Scientist: The target is a DUF1937 domain-containing protein from the Parcubacteria group.

Target sequence: MNSQRLTTKSAGAEKSLFELALQAIKEIEVKKGSVIQFCGPISTGGFGNIDENIECISSTIQAAEKIGIPVFNQMAYERRMDLILENHTGYDYPLLEFFYKPILESGKIGALLFLPLWETSVGSKWEHDFAKSINIPVFYLEGPFIVEIRTIYEKIKSPS

Starting minibinder: RRERRRERREEEREEEREKLLLLLELIFLDALMEAFAKIHKDDGDDEQFKEIEERFEKVKKEPLEAIKEEQ

Modelled complex:
């Protein structure tokens, strides 16, 4: 595969991702207080299943919103980015470079909060390393409860 | 008679699923509050933290009461 065959399509996709990042930055700016971004497995790692990974991070974000924590909820953007990148092969590194990097560099995210199993996710590891390199504070959800979460998800998934 | 038993079993499965989802919510809420306390201690707004703490207690109460009523 020639990287040049991607110049027109990838340039359009890259521009679309960056336009979404600008939209996200505007949404973050209107929130009161220090905004938290949750980081965790989605397409790689985690429970080894994309749907379970998405449910875990989405449930975490929803719980945070319920108690009034100012959150950047990236999950709606993830769906739009899936459409933009539907023909991309391999890991979707463009979303890190053209969506997440501009958001983190904006200075509008006050802290990152990492879900359990984040170390198994390519995207989460990148966000972790990048945030530290630009001095965004990083925090972690307590890892020991992951066994409880996995057990509960297994019971929900198995109706018998 | 068998139809009532089948409906009752379906209701019991749905109740168990709802209980499991409530337990999951409680786990996330506790972990979130603990993590947010650390974030607040680092660079937090005291008024914001108090509001979140109050809402955490209110939000947590509903699933706890629902679980107790089912037991």
């Amino acid at each position: 595969m020639n990287s040049q065959r991607l110049t027109t399509k990838s340039a359009g996709a890259e521009k679309s991702l960056f336009e979404l990042a600008l939209q996200a930055i505007k949404e973050i700016e209107v929130k009161k207080g220090s905004v938290i971004q949750f980081c965790g497995p989605i397409s790689t790692g985690g429970f080894g299943n994309i749907d379970e990974n998405i449910e875990c991070i989405s449930s975490t974000i929803q719980a945070a919103e319920k108690i009034g924590i100012p959150v950047f909820n990236q999950m709606a953007y993830e769906r739009r980015m899936d459409l933009i990148l539907e023909n991309h092969t391999g890991y979707d590194y463009p979303l890190l470079e053209f969506f997440y990097k501009p958001i983190l560099e904006s200075g509008k995210i006050g802290a990152l909060l990492f879900l359990p199993l984040w170390e198994t996710s390519v995207g989460s590891k990148w966000e972790h390393d990048f945030a530290k390199s630009i001095n965004i504070p990083v925090f972690y959800l307590e890892g020991p409860f992951i066994v409880e979460i996995r057990t509960i998800y297994e019971k929900i998934k198995s109706p018998s | 008679r068998r139809e009532r038993r089948r409906e009752r079993r379906e209701e019991e499965r749905e109740e168990e699923r709802e209980k499991l989802l409530l337990l999951l919510e409680l786990i996330f809420l506790d972990a979130l509050m603990e993590a947010f306390a650390k974030i607040h201690k680092d660079d937090g707004d005291d008024e914001q933290f108090k509001e979140i703490e109050e809402r955490f207690e209110k939000v947590k109460k509903e699933p706890l009461e629902a679980i107790k009523e089912e037991q």

Colleague: The structures here are models, so every effect on binding is a prediction, not a measurement.

Scientist: What does Asp43→Leu do in the binder's first helix?

Colleague: Predicted affinity holds steady. Asp43 has no lasting target contact, and leucine only grazes the target's Ser34, Gly110 and Ala111, apparently too lightly to matter. The starting design remains the baseline.

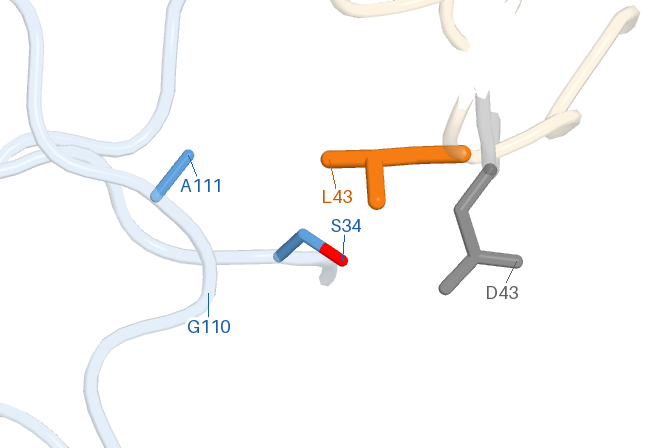
Asp43→Leu near target Ser34, Gly110 and Ala111, with the old side chain gray, the new one orange and target residues blue. Throughout, dashed lines are the polar contacts of just the one model drawn; some don't hold up in repeat predictions, and the text doesn't count them.

Scientist: What about Arg13→Lys, Glu34→Arg, Phe36→Val and Asp42→Ser together?

Colleague: They rank about level, so none is kept. Lys13 settles against the target's Pro159, Arg34 hydrogen-bonds to its Glu142 backbone, and Ser42 preserves contact with its Phe139. The smaller Val36 still reaches target Ile69 but loses Ile36. Gains and losses may cancel.

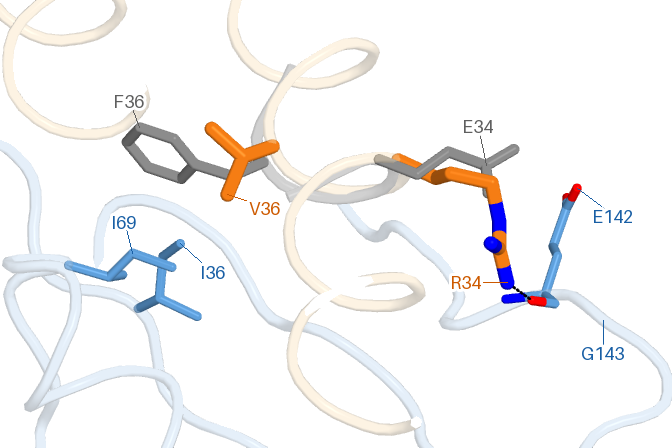
Phe36→Val and Glu34→Arg with target Ile36, Ile69, Glu142 and Gly143.

Scientist: And Glu25→Pro, Leu29→Gln, Phe36→Met and Phe56→Gln?

Colleague: Computed binding goes down sharply, and the candidate is dropped. It has no reliable placement on the target. In the baseline, Glu25 forms a salt bridge with target Lys66, while the phenylalanines cover target isoleucines. Proline could disrupt the helix and glutamine suits greasy surfaces poorly, but no edit can be singled out.

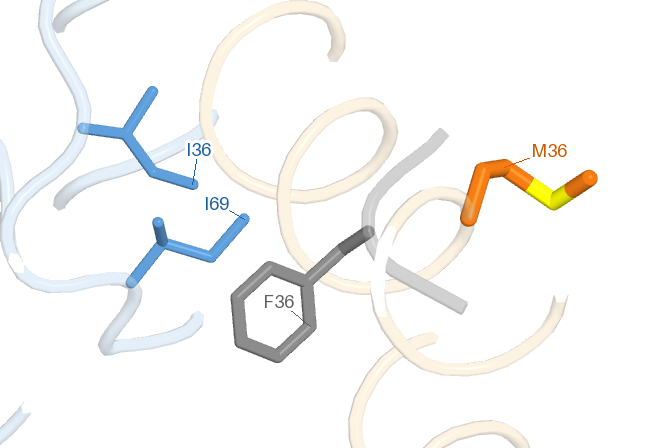
Phe36→Met overlaid on the baseline pose, with target Ile36 and Ile69.

Scientist: How does Phe28→Ile fare, midway along the first helix?

Colleague: Predicted affinity rises, making this the baseline. Phenylalanine lies against the target's Cys56, Ser59, Phe145 and Ile149. Isoleucine keeps Ser59 and Phe145, gives up the others and adds Thr60. A compact, branched hydrophobic side chain may fit between these target helices more comfortably than a ring.

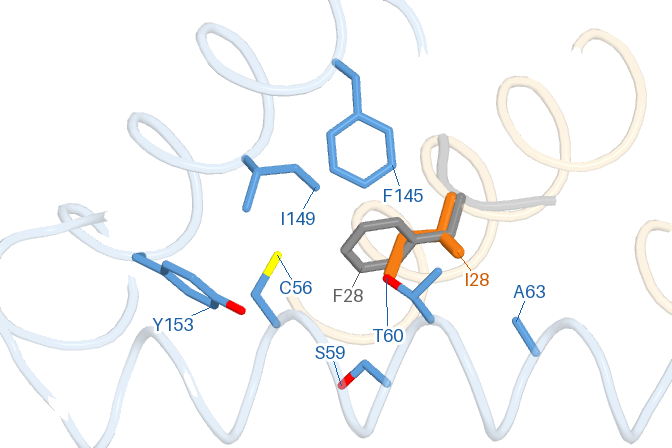
Phe28→Ile among target residues including Ser59, Thr60, Phe145 and Ile149.

Scientist: What happens with Lys38→Glu?

Colleague: The charge reversal is computed to be neutral, and lysine stays. Both side chains rest on the target's Phe139, probably through their carbon stems, which would make the charged tip less important.

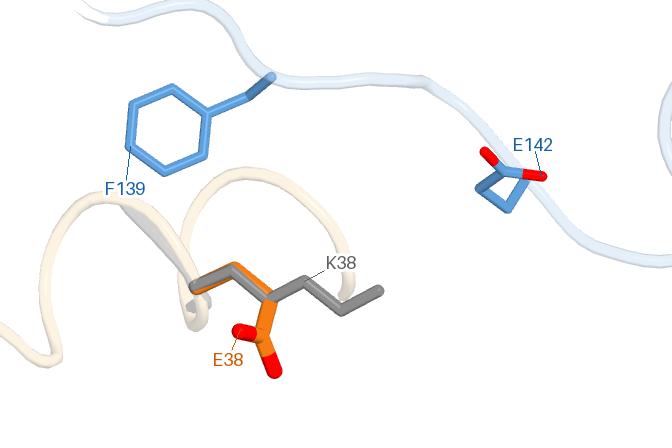
Lys38→Glu beside target Phe139 and Glu142.

Scientist: Suppose we combine Leu29→Asn, Lys38→Phe, Ile39→Tyr and Arg55→Lys?

Colleague: That ranks far worse and is discarded, with its binding arrangement uncertain. In the baseline, Leu29 meets target Ala63, Lys38 and Ile39 share target Phe139, and Arg55 hydrogen-bonds to the target's Lys66 backbone. The new rings might crowd each other, or asparagine might weaken nonpolar packing.

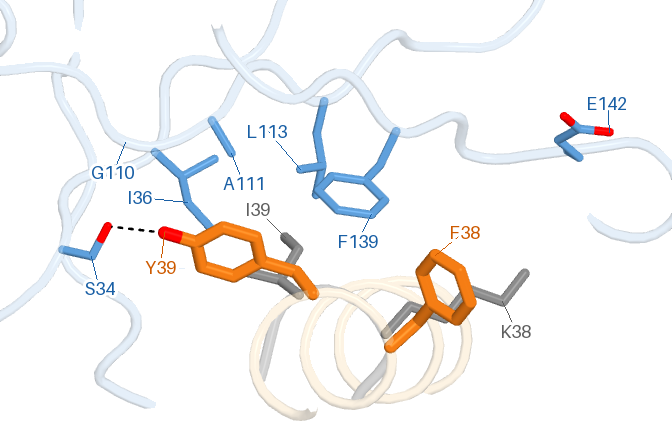
Ile39→Tyr and Lys38→Phe with target residues including Ile36, Leu113 and Phe139.

Scientist: Where do Glu25→Thr, Leu29→Phe, Leu32→Phe and Phe36→Val lead?

Colleague: Predicted affinity falls steeply, so the baseline stands. No trustworthy complex emerges. Leu32 normally nestles among the target's Phe38, Thr60, Ala63 and Ala64, where a ring may be too bulky, and threonine cannot reproduce Glu25's salt bridge. Val36 appears in an earlier neutral candidate, so it seems a less likely sole cause.

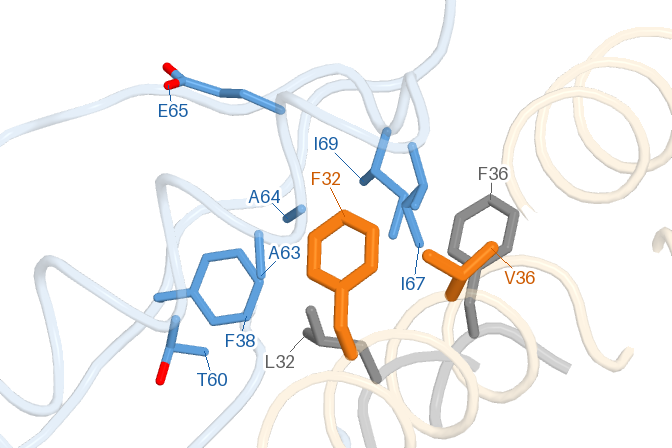
Leu32→Phe and Phe36→Val overlaid on the baseline pose, with target residues including Phe38, Thr60, Ala63 and Ile69.

Scientist: What about Met33→Phe alone?

Colleague: It is computed to be unfavorable, and methionine stays. Met33 brushes the target's Ile67, whereas phenylalanine finds no stable partner there. The binder's Arg55 also loses its hydrogen bond to the target's Lys66 backbone, suggesting that the rigid ring disturbs nearby packing.

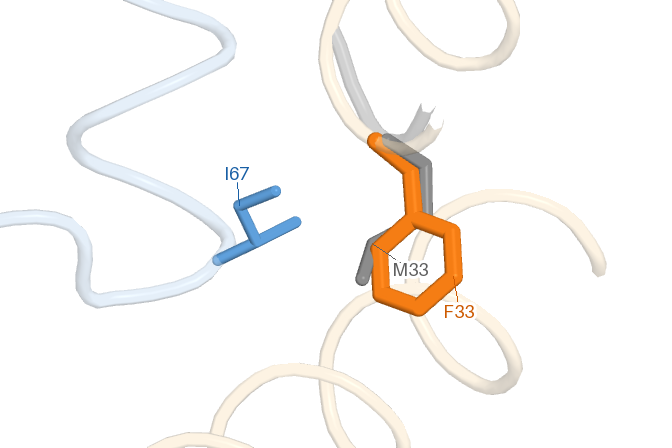
Met33→Phe near target Ile67.

Scientist: And Leu23→Ile?

Colleague: Computed binding is essentially unchanged, so Leu23 remains. Isoleucine turns a glancing contact with the target's Ile152 into closer packing, and the binder's Leu20 regains that partner too. The contacts don't explain why this brings no benefit.

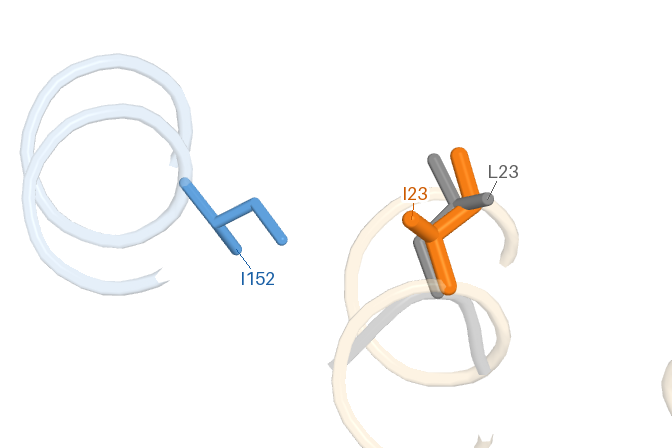
Leu23→Ile beside target Ile152.

Scientist: How do Ala31→His, Gln48→Leu, Ile52→Val and Glu70→Leu do?

Colleague: Computed binding goes up, and all four enter the baseline. Ala31 touches only the target's Phe145; histidine keeps that, reaches Pro144 and hydrogen-bonds to Glu148, pairing a flat ring with a polar group. On the binder's second helix, Leu48 sits against target Pro70, which glutamine only skims. Val52 retains target Ile67 and Ile69 but loses Gly68, and position 70 has no steady target contact either way. His31 and Leu48 are plausible contributors, though neither is tested alone.

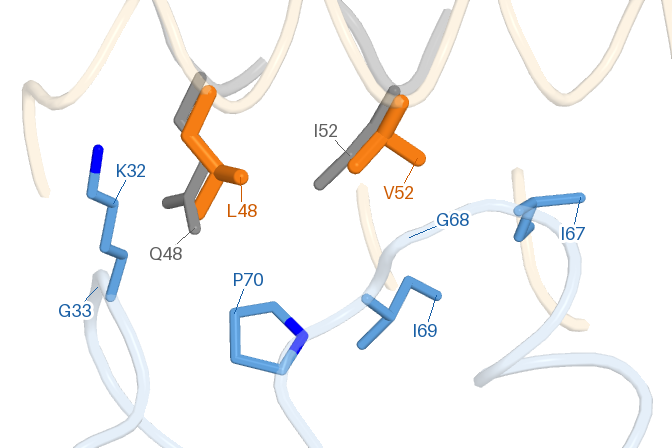
Ile52→Val and Gln48→Leu with target residues including Ile67, Gly68, Ile69 and Pro70.

Scientist: What comes of Leu24→Tyr, Phe36→Arg, Lys38→Ala and Val59→Ile?

Colleague: The set is computed to be strongly unfavorable and is left behind. Its position on the target is unresolved. Tyrosine may overfill Leu24's place among target Ile149, Ile152 and Tyr153, while arginine brings charge to Phe36's nonpolar patch. Alanine also removes the salt bridge that Lys38 now makes with target Glu142. Any of these could contribute.

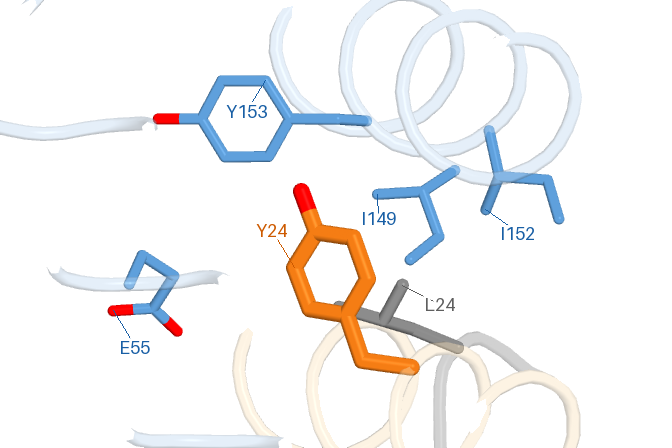
Leu24→Tyr with target Glu55, Ile149, Ile152 and Tyr153.

Scientist: What does Leu20→Trp do?

Colleague: It ranks much the same, and leucine stays. Both contact the target's Ile152, Lys155 and Ile156, and the binder's Arg17 now reaches Ile156 too. This end of the interface seems to allow bulk without rewarding it.

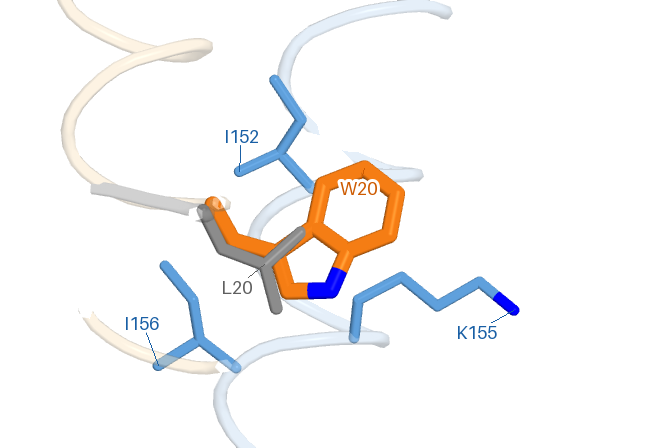
Leu20→Trp against target Ile152, Lys155 and Ile156.

Scientist: And Glu16→Arg?

Colleague: Predicted affinity hardly moves, so the baseline holds. Glutamate has no persistent target contact; arginine reaches the target's terminal Ser160. A chain end is often mobile, which may limit that contact's value.

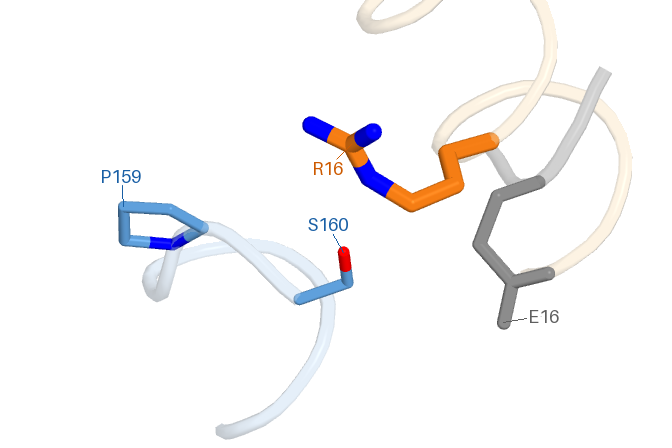
Glu16→Arg near target Pro159 and Ser160.

Scientist: How about Leu20→Val, Phe36→Pro, Asp45→Glu and Arg55→His?

Colleague: Computed binding goes down a long way, and none carries forward. The model cannot place this candidate with confidence. Proline removes Phe36's ring and may break the helix, while the shorter histidine may miss Arg55's hydrogen bond to the target backbone. Their effects can't be separated from the other edits.

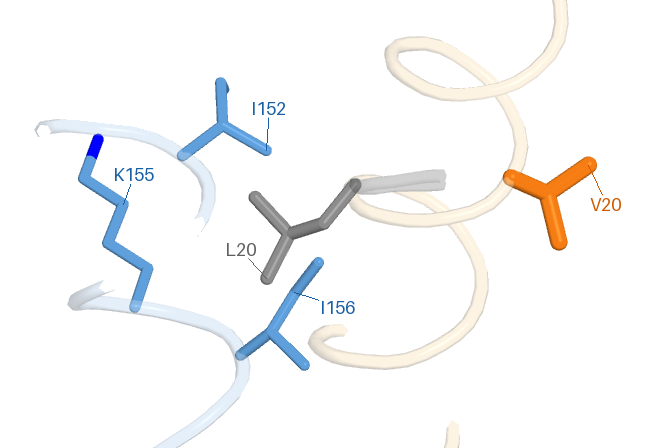
Leu20→Val overlaid on the baseline pose, with target Ile152, Lys155 and Ile156.

Scientist: What does Phe56→Tyr change on the second helix?

Colleague: The candidate ranks alongside the baseline, which keeps phenylalanine. Either ring leans on the target's Ile67, and the added hydroxyl finds no evident target partner.

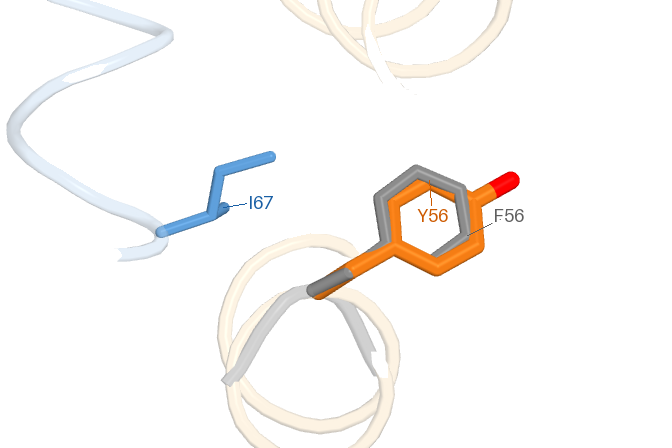
Phe56→Tyr beside target Ile67.

Scientist: And Leu23→Gln?

Colleague: It is computed to make little difference and isn't adopted. Glutamine, like leucine, only brushes the target's Ile152. With isoleucine also neutral, this looks like a tolerant edge position.

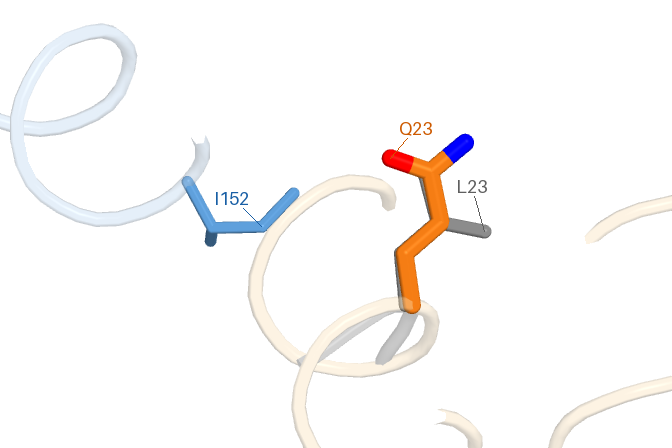
Leu23→Gln near target Ile152.

Scientist: Which design is best overall?

Colleague: The one carrying Phe28→Ile, Ala31→His, Gln48→Leu, Ile52→Val and Glu70→Leu. Its predicted affinity rises over the start, and its interface is modeled confidently.

Final sequence: RRERRRERREEEREEEREKLLLLLELIILDHLMEAFAKIHKDDGDDELFKEVEERFEKVKKEPLEAIKELQ

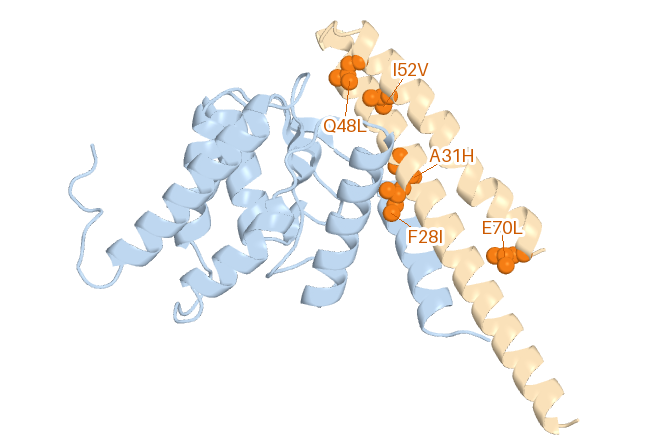
The final complex, with the target pale blue, the binder pale orange and side chains that differ from the start as orange spheres.

Scientist: So what does this target want from a binder?

Colleague: The predictions favor a hydrophobic helical face with well-matched side-chain sizes. The binder's Leu20, Leu24 and Ile28 follow the target helix running from Phe145 to Ile156, with isoleucine preferred over phenylalanine at 28. Leu32 fills the space by target Phe38 and Ala63, while Phe36 and Ile39 cover target Ile36, Ile69 and Phe139. On the second helix, nonpolar Leu48, Val52, Phe56 and Val59 line the target's Lys66 to Pro70 stretch.

Polar contacts complete the modeled interface: binder Glu25 and Arg55 with target Lys66, and binder His31 with target Glu148. Binder positions 16, 23, 38 and 43 tolerate quite different side chains, with no predicted gain.

The predictions argue against phenylalanine at binder position 33. More tentatively, since these edits come only in groups, they disfavor helix prolines, aromatic rings at 24 or 32, charge at 36 and replacing Leu29.